# A helical minibinder against blue-light-activated histidine kinase 1

The starting design was a 64-residue minibinder that lay with its first and third helices against blue-light-activated histidine kinase 1 from Pseudomonadota.

Target sequence: MVTSLTDDQLRSLLETEEQDMSVVFSDPNVPDNPMIFVSDEFERQTGYTSAEAVGRNCRFLQGPETNPFAIEAIRQGLKAQTRFTIDVLNYRKDGMPFMNRLRIRPIIDGDGRLIFFAGAQNPV

Starting binder: SEEEENEELVERYGPLAFEAFIAFMSEDGEDEEAKLAEFEALLAQLPPPMQAFLRQQYEMRRRR

Computed backbone of the complex, before any changes:
């Protein structure tokens, strides 16, 4: 992969309102779109450390009561490379479910190439 | 099985369900009545469990 940005460089891609939120970056140019960065607030909200989360697709946060239609909507939104927000049931490391208001947006470089997705999460 | 039925619905209706999902999203002060009408029209084309899911998404967005 050619996307070896520092944490500070990744944070510079965040919108102002995202700077203090639970945020992730994922790399769609790596098989299965793994997370490459998670914020401190992500760790607090989910109970997973960065070491546990980075390298994995964020679907591991889903569980038995996560609606399959929410899962499909996420897949379609990623495929369309569009900004969208969806409420999806996620599970903390300790098994506690929470409804996650997930906002996803593509990060596109100056050549029009998709380089990352940024995801911002808000428990609702 | 319910899993097999959901997979068929996703495969057959996934793009249309996403179109309906996008239709109710608003990032500005657009006419809520027109957006709701578009949402309802798309919703009517979807199977009931997808309709229920999308209505839940709509209702959750209206809460504070």
């Amino acid at each position: 992969m050619v996307t070896s940005l520092t944490d500070d460089q990744l944070r510079s891609l965040l919108e102002t309102e995202e700077q203090d939120m639970s945020v992730v970056f994922s790399d769609p140019n790596v098989p299965d779109n793994p997370m490459i960065f998670v914020s401190d607030e992500f760790e607090r909200q989910t109970g997973y450390t960065s070491a546990e989360a980075v390298g994995r697709n964020c679907r591991f946060l889903q569980g038995p009561e996560t609606n399959p239609f929410a899962i499909e909507a996420i897949r379609q939104g990623l495929k369309a490379q569009t900004r969208f927000t969806i409420d999806v049931l996620n599970y903390r490391k300790d098994g506690m479910p929470f409804m996650n208001r997930l906002r996803i947006r593509p990060i596109i470089d100056g050549d029009g190439r998709l380089i990352f997705f940024a995801g911002a999460q808000n428990p609702v | 099985s319910e899993e097999e039925e959901n997979e068929e619905l996703v495969e057959r209706y996934g793009p249309l369900a996403f179109e309906a999902f996008i239709a109710f999203m608003s990032e500005d002060g657009e006419d809520e009545e027109a957006k709701l009408a578009e949402f309802e029209a798309l919703l009517a084309q979807l199977p009931p469990p997808m309709q229920a899911f999308l209505r839940q998404q709509y209702e959750m967005r209206r809460r504070r």

The binder's Asn6, Leu9, Val10, Pro49, Met50 and Phe53 surrounded Phe69, near the start of a target helix. Binder Phe18 lay farther along that helix, and Phe21 reached the neighbouring strand. Binder Gln57, Met60 and Arg61 made hydrogen bonds to the target's Asp87, Arg101 and Thr85, respectively.

All structures and binding effects described here were computed, not measured. Each design was made from the best so far, the incumbent, and compared with it. Replacements always refer to the binder.

## The target helix and its surroundings

For this binder, F18K was predicted to hinder binding. Phe18 had covered the target's Ala73, Gln76, Gly77 and Thr82, whereas the lysine design could not be placed reliably. Alanine and glycine leave a shallow surface that suits a flat ring, and a flexible, charged chain was probably a poor substitute. The starting design remained the incumbent.

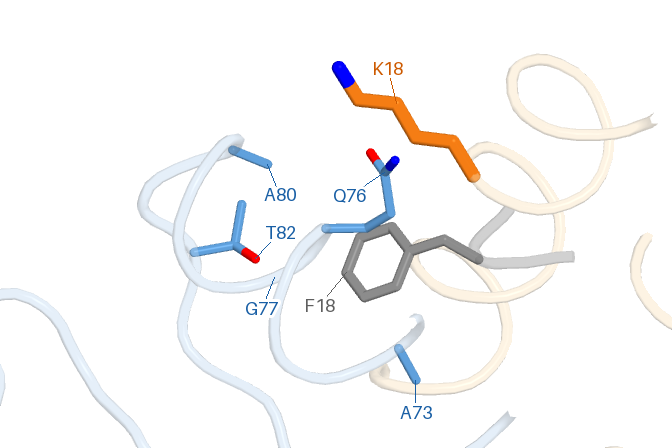
F18K beside target Ala73, Gln76, Gly77 and Thr82, with the old side chain gray, the new one orange and target residues blue. In every panel, a dashed line is a polar contact in that particular model; the text follows the consensus of the predictions, so the two can differ.

Introducing V10N, G14Y and M60I together sharply lowered the predicted affinity. Val10 had rested on target Phe69 and Glu72, Gly14 had grazed Glu72 and Gln76, and Met60 had lain against Asp87 and Met99. No dependable bound arrangement emerged, and the design was dropped. Added polarity at 10, bulk at 14 or branching at 60 could each have been responsible.

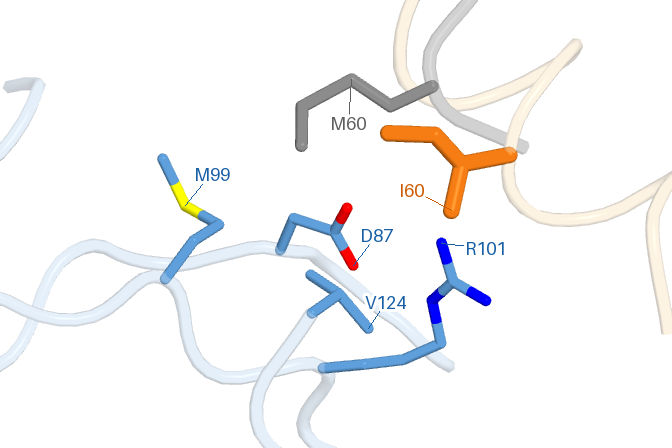
M60I beside target Asp87, Met99, Arg101 and Val124.

Under N6V, P49M and Q57V, modelled affinity went down steeply. Asn6 and Pro49 had bordered target Phe69, and Gln57 had hydrogen-bonded to the backbone of Asp87. A valine side chain cannot make that bond, but with no trustworthy model of the complex, the loss could not be traced to one replacement. None was kept.

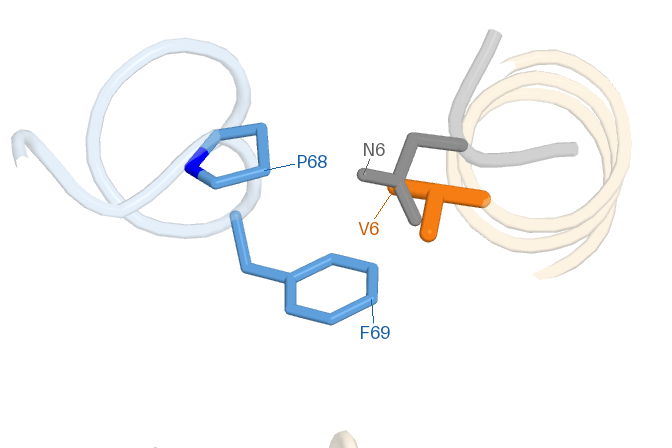
N6V beside target Pro68 and Phe69.

G14L alone was predicted to hinder binding severely. Gly14 had only brushed target Glu72 and Gln76, yet with leucine the binder found no convincing position. Lacking a side chain, glycine lets helices approach closely, so the light contact may have marked a tight space. Glycine stayed.

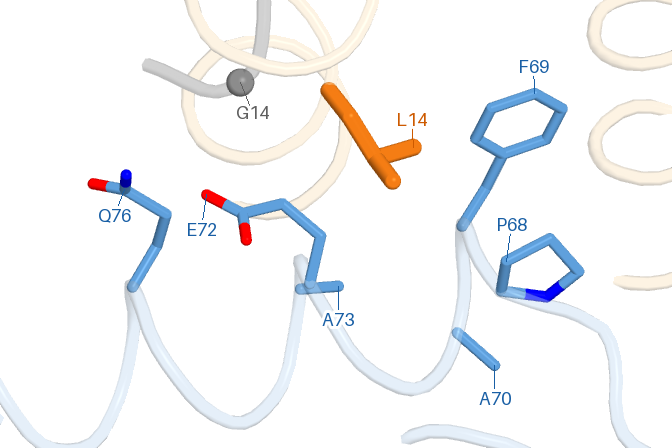
G14L laid onto the earlier design's pose, near target Phe69, Glu72, Ala73 and Gln76.

## The first binder helix, from strand edge to Phe69

Introducing M25S raised the predicted affinity, and this design became the incumbent. Met25, at the end of the first helix, had skimmed target Thr85, while serine made no persistent contact. Shedding a long side chain may have eased the approach to the strand, although the contacts did not explain the gain.

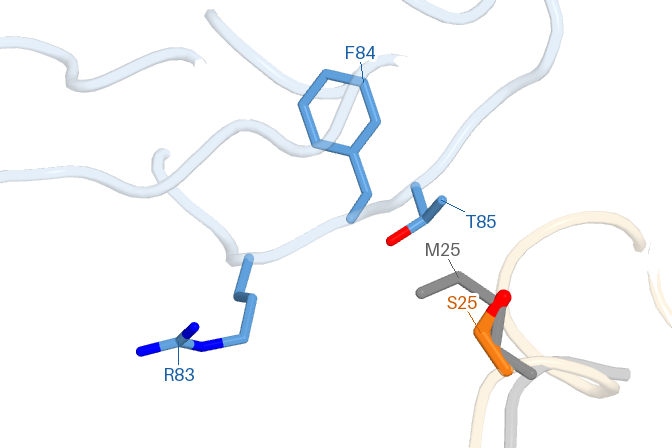
M25S near target Arg83, Phe84 and Thr85.

Under G14E, computed affinity fell a long way. Glycine's light touch on target Glu72 and Gln76 again gave way to an uncertain placement, and the design was discarded. Repulsion from Glu72 might have contributed, but uncharged leucine had fared badly too, making lack of room the simpler inference.

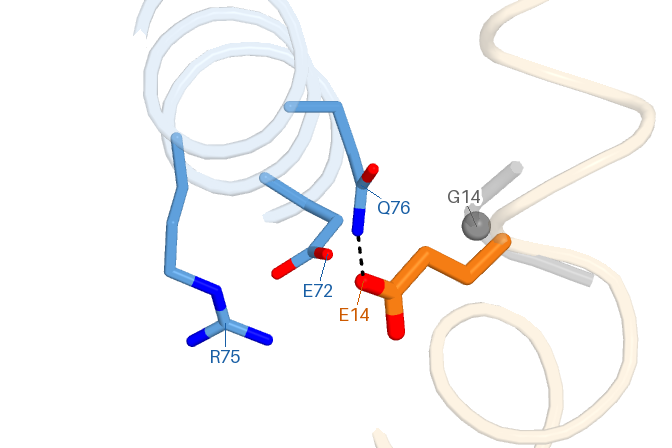
G14E near target Glu72, Arg75 and Gln76.

The combination of F18M, F21A and R61G was predicted to hinder binding greatly. Phe18 had covered the target helix, Phe21 had lain across strand residues Phe84, Thr85 and Ile86, and Arg61 had touched Thr85. The variant had no reliable bound position and was set aside. Removing two aromatic rings plausibly cost much hydrophobic burial, and glycine may have loosened the third helix, but these effects were not separated.

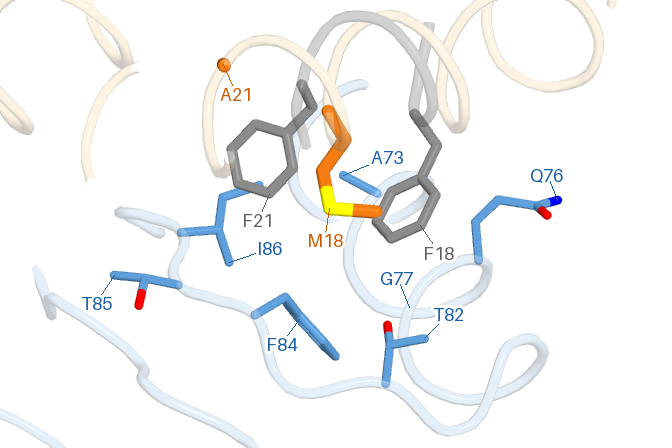
F18M and F21A beside target Ala73, Gln76, Gly77, Phe84, Thr85 and Ile86.

Introducing V10I raised the modelled affinity and gave a new incumbent. Isoleucine touched target Phe69 and Glu72 just as valine had, while binder Phe18 lost its contact with Ala73. The partners at position 10 were thus unchanged, and the extra carbon presumably filled the space beside the Phe69 ring more snugly.

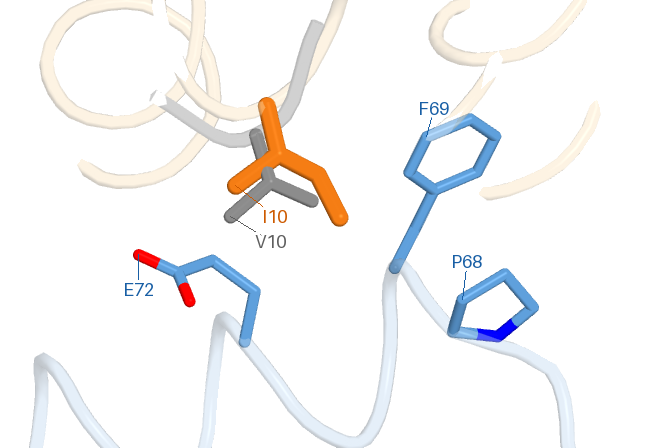
V10I beside target Pro68, Phe69 and Glu72.

## The rim and the third binder helix

Under E30G, predicted affinity held steady. Neither residue at this loop position made lasting contact with the target, consistent with the indifference to losing a charge. The incumbent was retained.

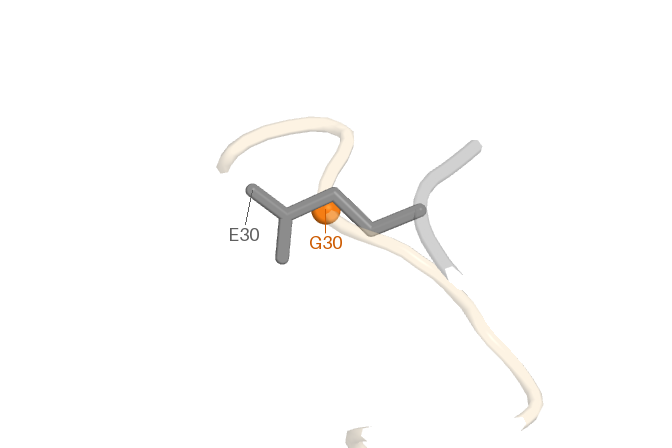
E30G, with no target residue close enough to be drawn.

Together, L9M, E30G and R61L were computed to be roughly binding-neutral. Methionine preserved leucine's contact with target Phe69, and position 30 stayed clear of the interface. Leu61 gave up arginine's hydrogen bond to the Thr85 backbone but packed against both Thr85 and Arg101, while binder Phe18 regained Ala73. Gains and losses may have cancelled, and the design was not adopted.

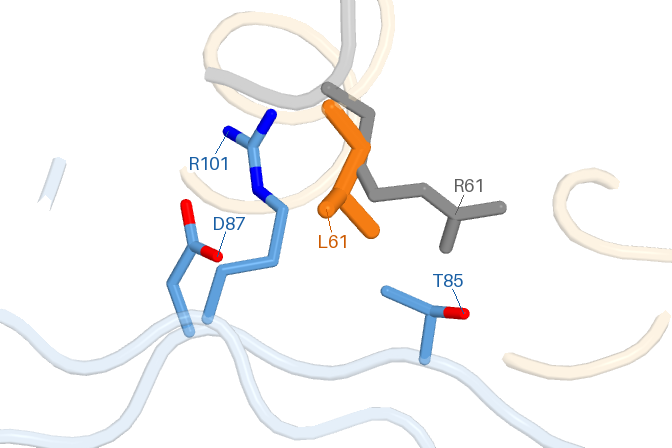
R61L beside target Thr85, Asp87 and Arg101.

Introducing E8A kept the expected affinity about where it was. Although position 8 lay in the first helix, neither glutamate nor alanine engaged the target consistently. The incumbent kept Glu8.

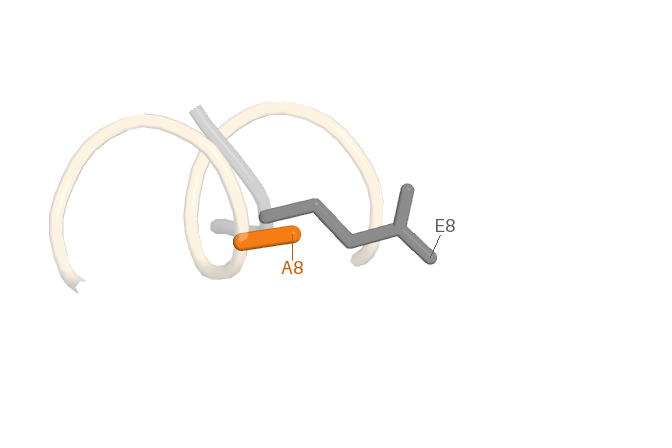
E8A, with no target residue near enough to appear.

Under F53L, predicted affinity went down sharply, and the replacement was rejected. Leucine reached the same target residues as phenylalanine, namely Asn67, Phe69 and Ala70, but binder Asn6 lost contact with Pro68. Touching the same neighbours need not mean fitting equally well: the smaller leucine probably filled the site less completely, and it offered no aromatic face to Phe69.

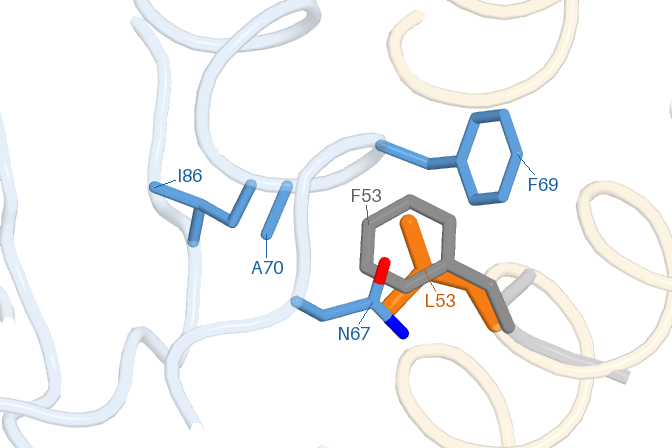
F53L beside target Asn67, Phe69, Ala70 and Ile86.

A23V, E30G and R61L together were predicted to help binding, and all three entered the incumbent. Positions 23 and 30 made no regular target contact before or after. Leu61 again exchanged the hydrogen bond to target Thr85 for packing against Thr85 and Arg101, whose long aliphatic stem can suit a nonpolar neighbour. The earlier neutral combination had carried L9M instead of A23V, so Val23 may have helped indirectly, or Met9 may have masked a benefit. No single replacement could be credited.

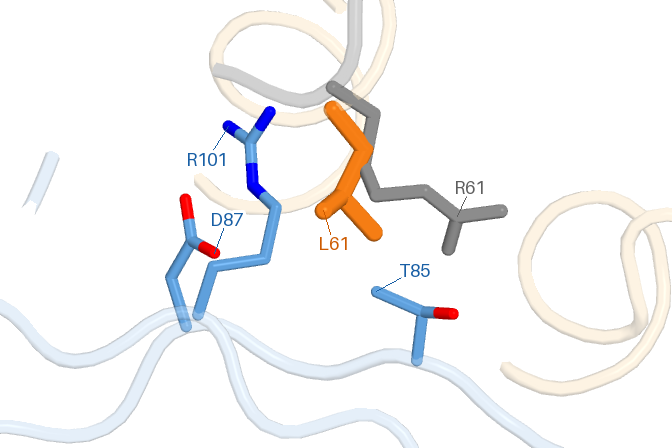
R61L with target Thr85, Asp87 and Arg101.

Introducing R63W left the modelled affinity essentially unchanged. Near the binder's C terminus, neither arginine nor tryptophan settled against the target, so the large ring apparently found nothing to bury. Arg63 was retained.

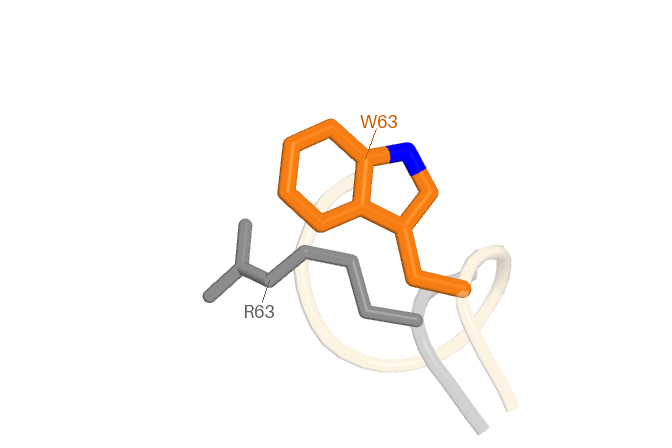
R63W, with no target residue within drawing range.

## The binder loop and the facing strand

Under S26G, D28E and D31S, predicted affinity went up, and this design took over as incumbent. Ser26 had grazed target Arg83, and glycine lightly touched both Arg83 and Phe84. Positions 28 and 31 remained without stable contacts. A more flexible loop might have settled better beside the strand, but such small contact changes neither explained the gain nor singled out a replacement.

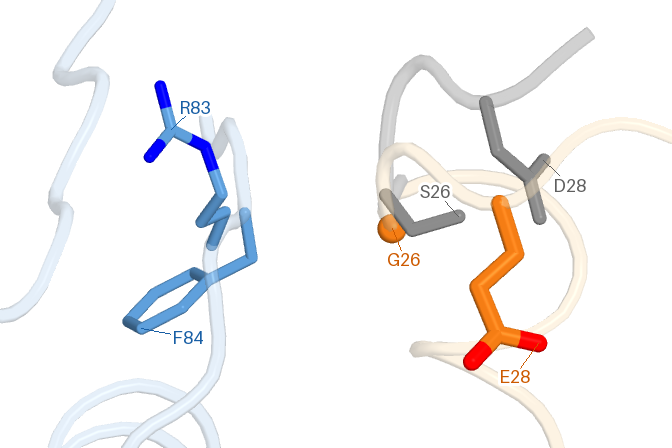
S26G and D28E near target Arg83 and Phe84.

For this binder, F18L, I22M and S25A together were predicted to hinder binding badly. Phe18 had spanned target Ala73, Gln76 and Gly77, whereas leucine reached only Gln76. Ile22 had packed against Phe84, but methionine met Thr82 instead. By this stage Ser25 had formed a backbone-to-backbone hydrogen bond with Thr85, and this vanished with alanine. Binder Arg64 also moved away from the like-charged Arg101. The weakened grip on both helix and strand probably accounted for the loss, though each replacement's share was unknown. The incumbent stood.

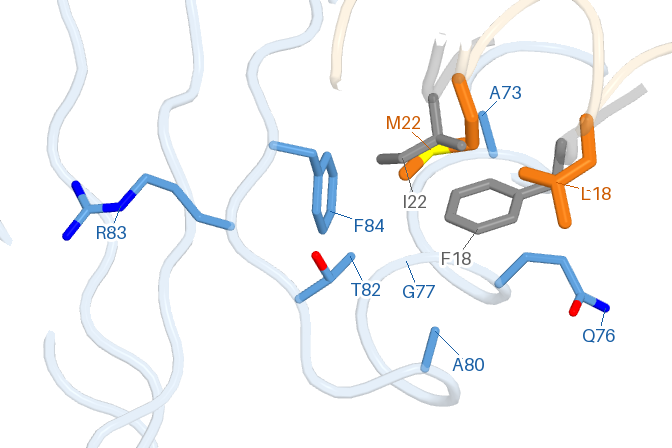
F18L and I22M beside target Ala73, Gln76, Gly77, Thr82 and Phe84.

## The whole interface

The best design overall carried V10I, A23V, M25S, S26G, D28E, E30G, D31S and R61L. Its interface was modelled with confidence, and it was predicted to bind far better than the starting design.

Final binder: SEEEENEELIERYGPLAFEAFIVFSGEEGGSEEAKLAEFEALLAQLPPPMQAFLRQQYEMLRRR

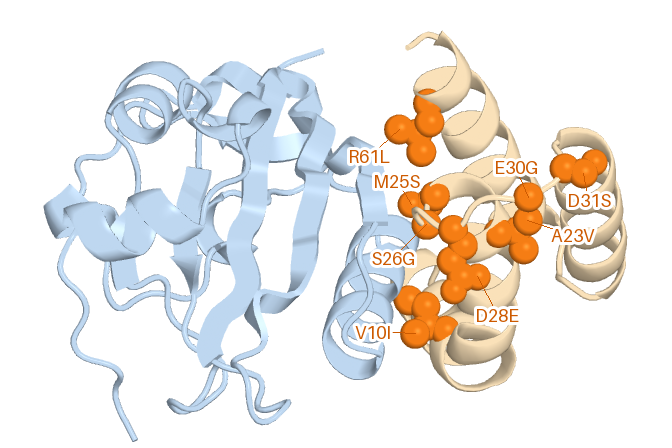
The final complex, with the target pale blue, the binder pale orange and side chains that differ from the start shown as orange spheres.

The predictions favored a close hydrophobic enclosure of target Phe69, with isoleucine over valine at binder position 10 and phenylalanine over leucine at 53, supported by Asn6, Pro49 and Met50. Along the target helix they favored glycine at 14 and phenylalanine at 18. Every design that replaced either fared worse, although only G14L, G14E and F18K were tested alone.

At the target strands, the preferred model placed binder Phe21 and Ile22 against Phe84, and Leu61 against Thr85 and Arg101. Serine was favored over methionine at 25. Hydrogen bonds joined binder Ser25 to Thr85, Gln57 to Asp87 and Met60 to Arg101, while binder Glu27 formed salt bridges with Arg83 and Arg103. These polar contacts were features of the model whose separate worth was not established.

The predictions argued against adding bulk at 14, placing a positive charge at 18 or shrinking the aromatic side chain at 53. The replacements tried alone at 8, 30 and 63, away from the interface, made little computed difference.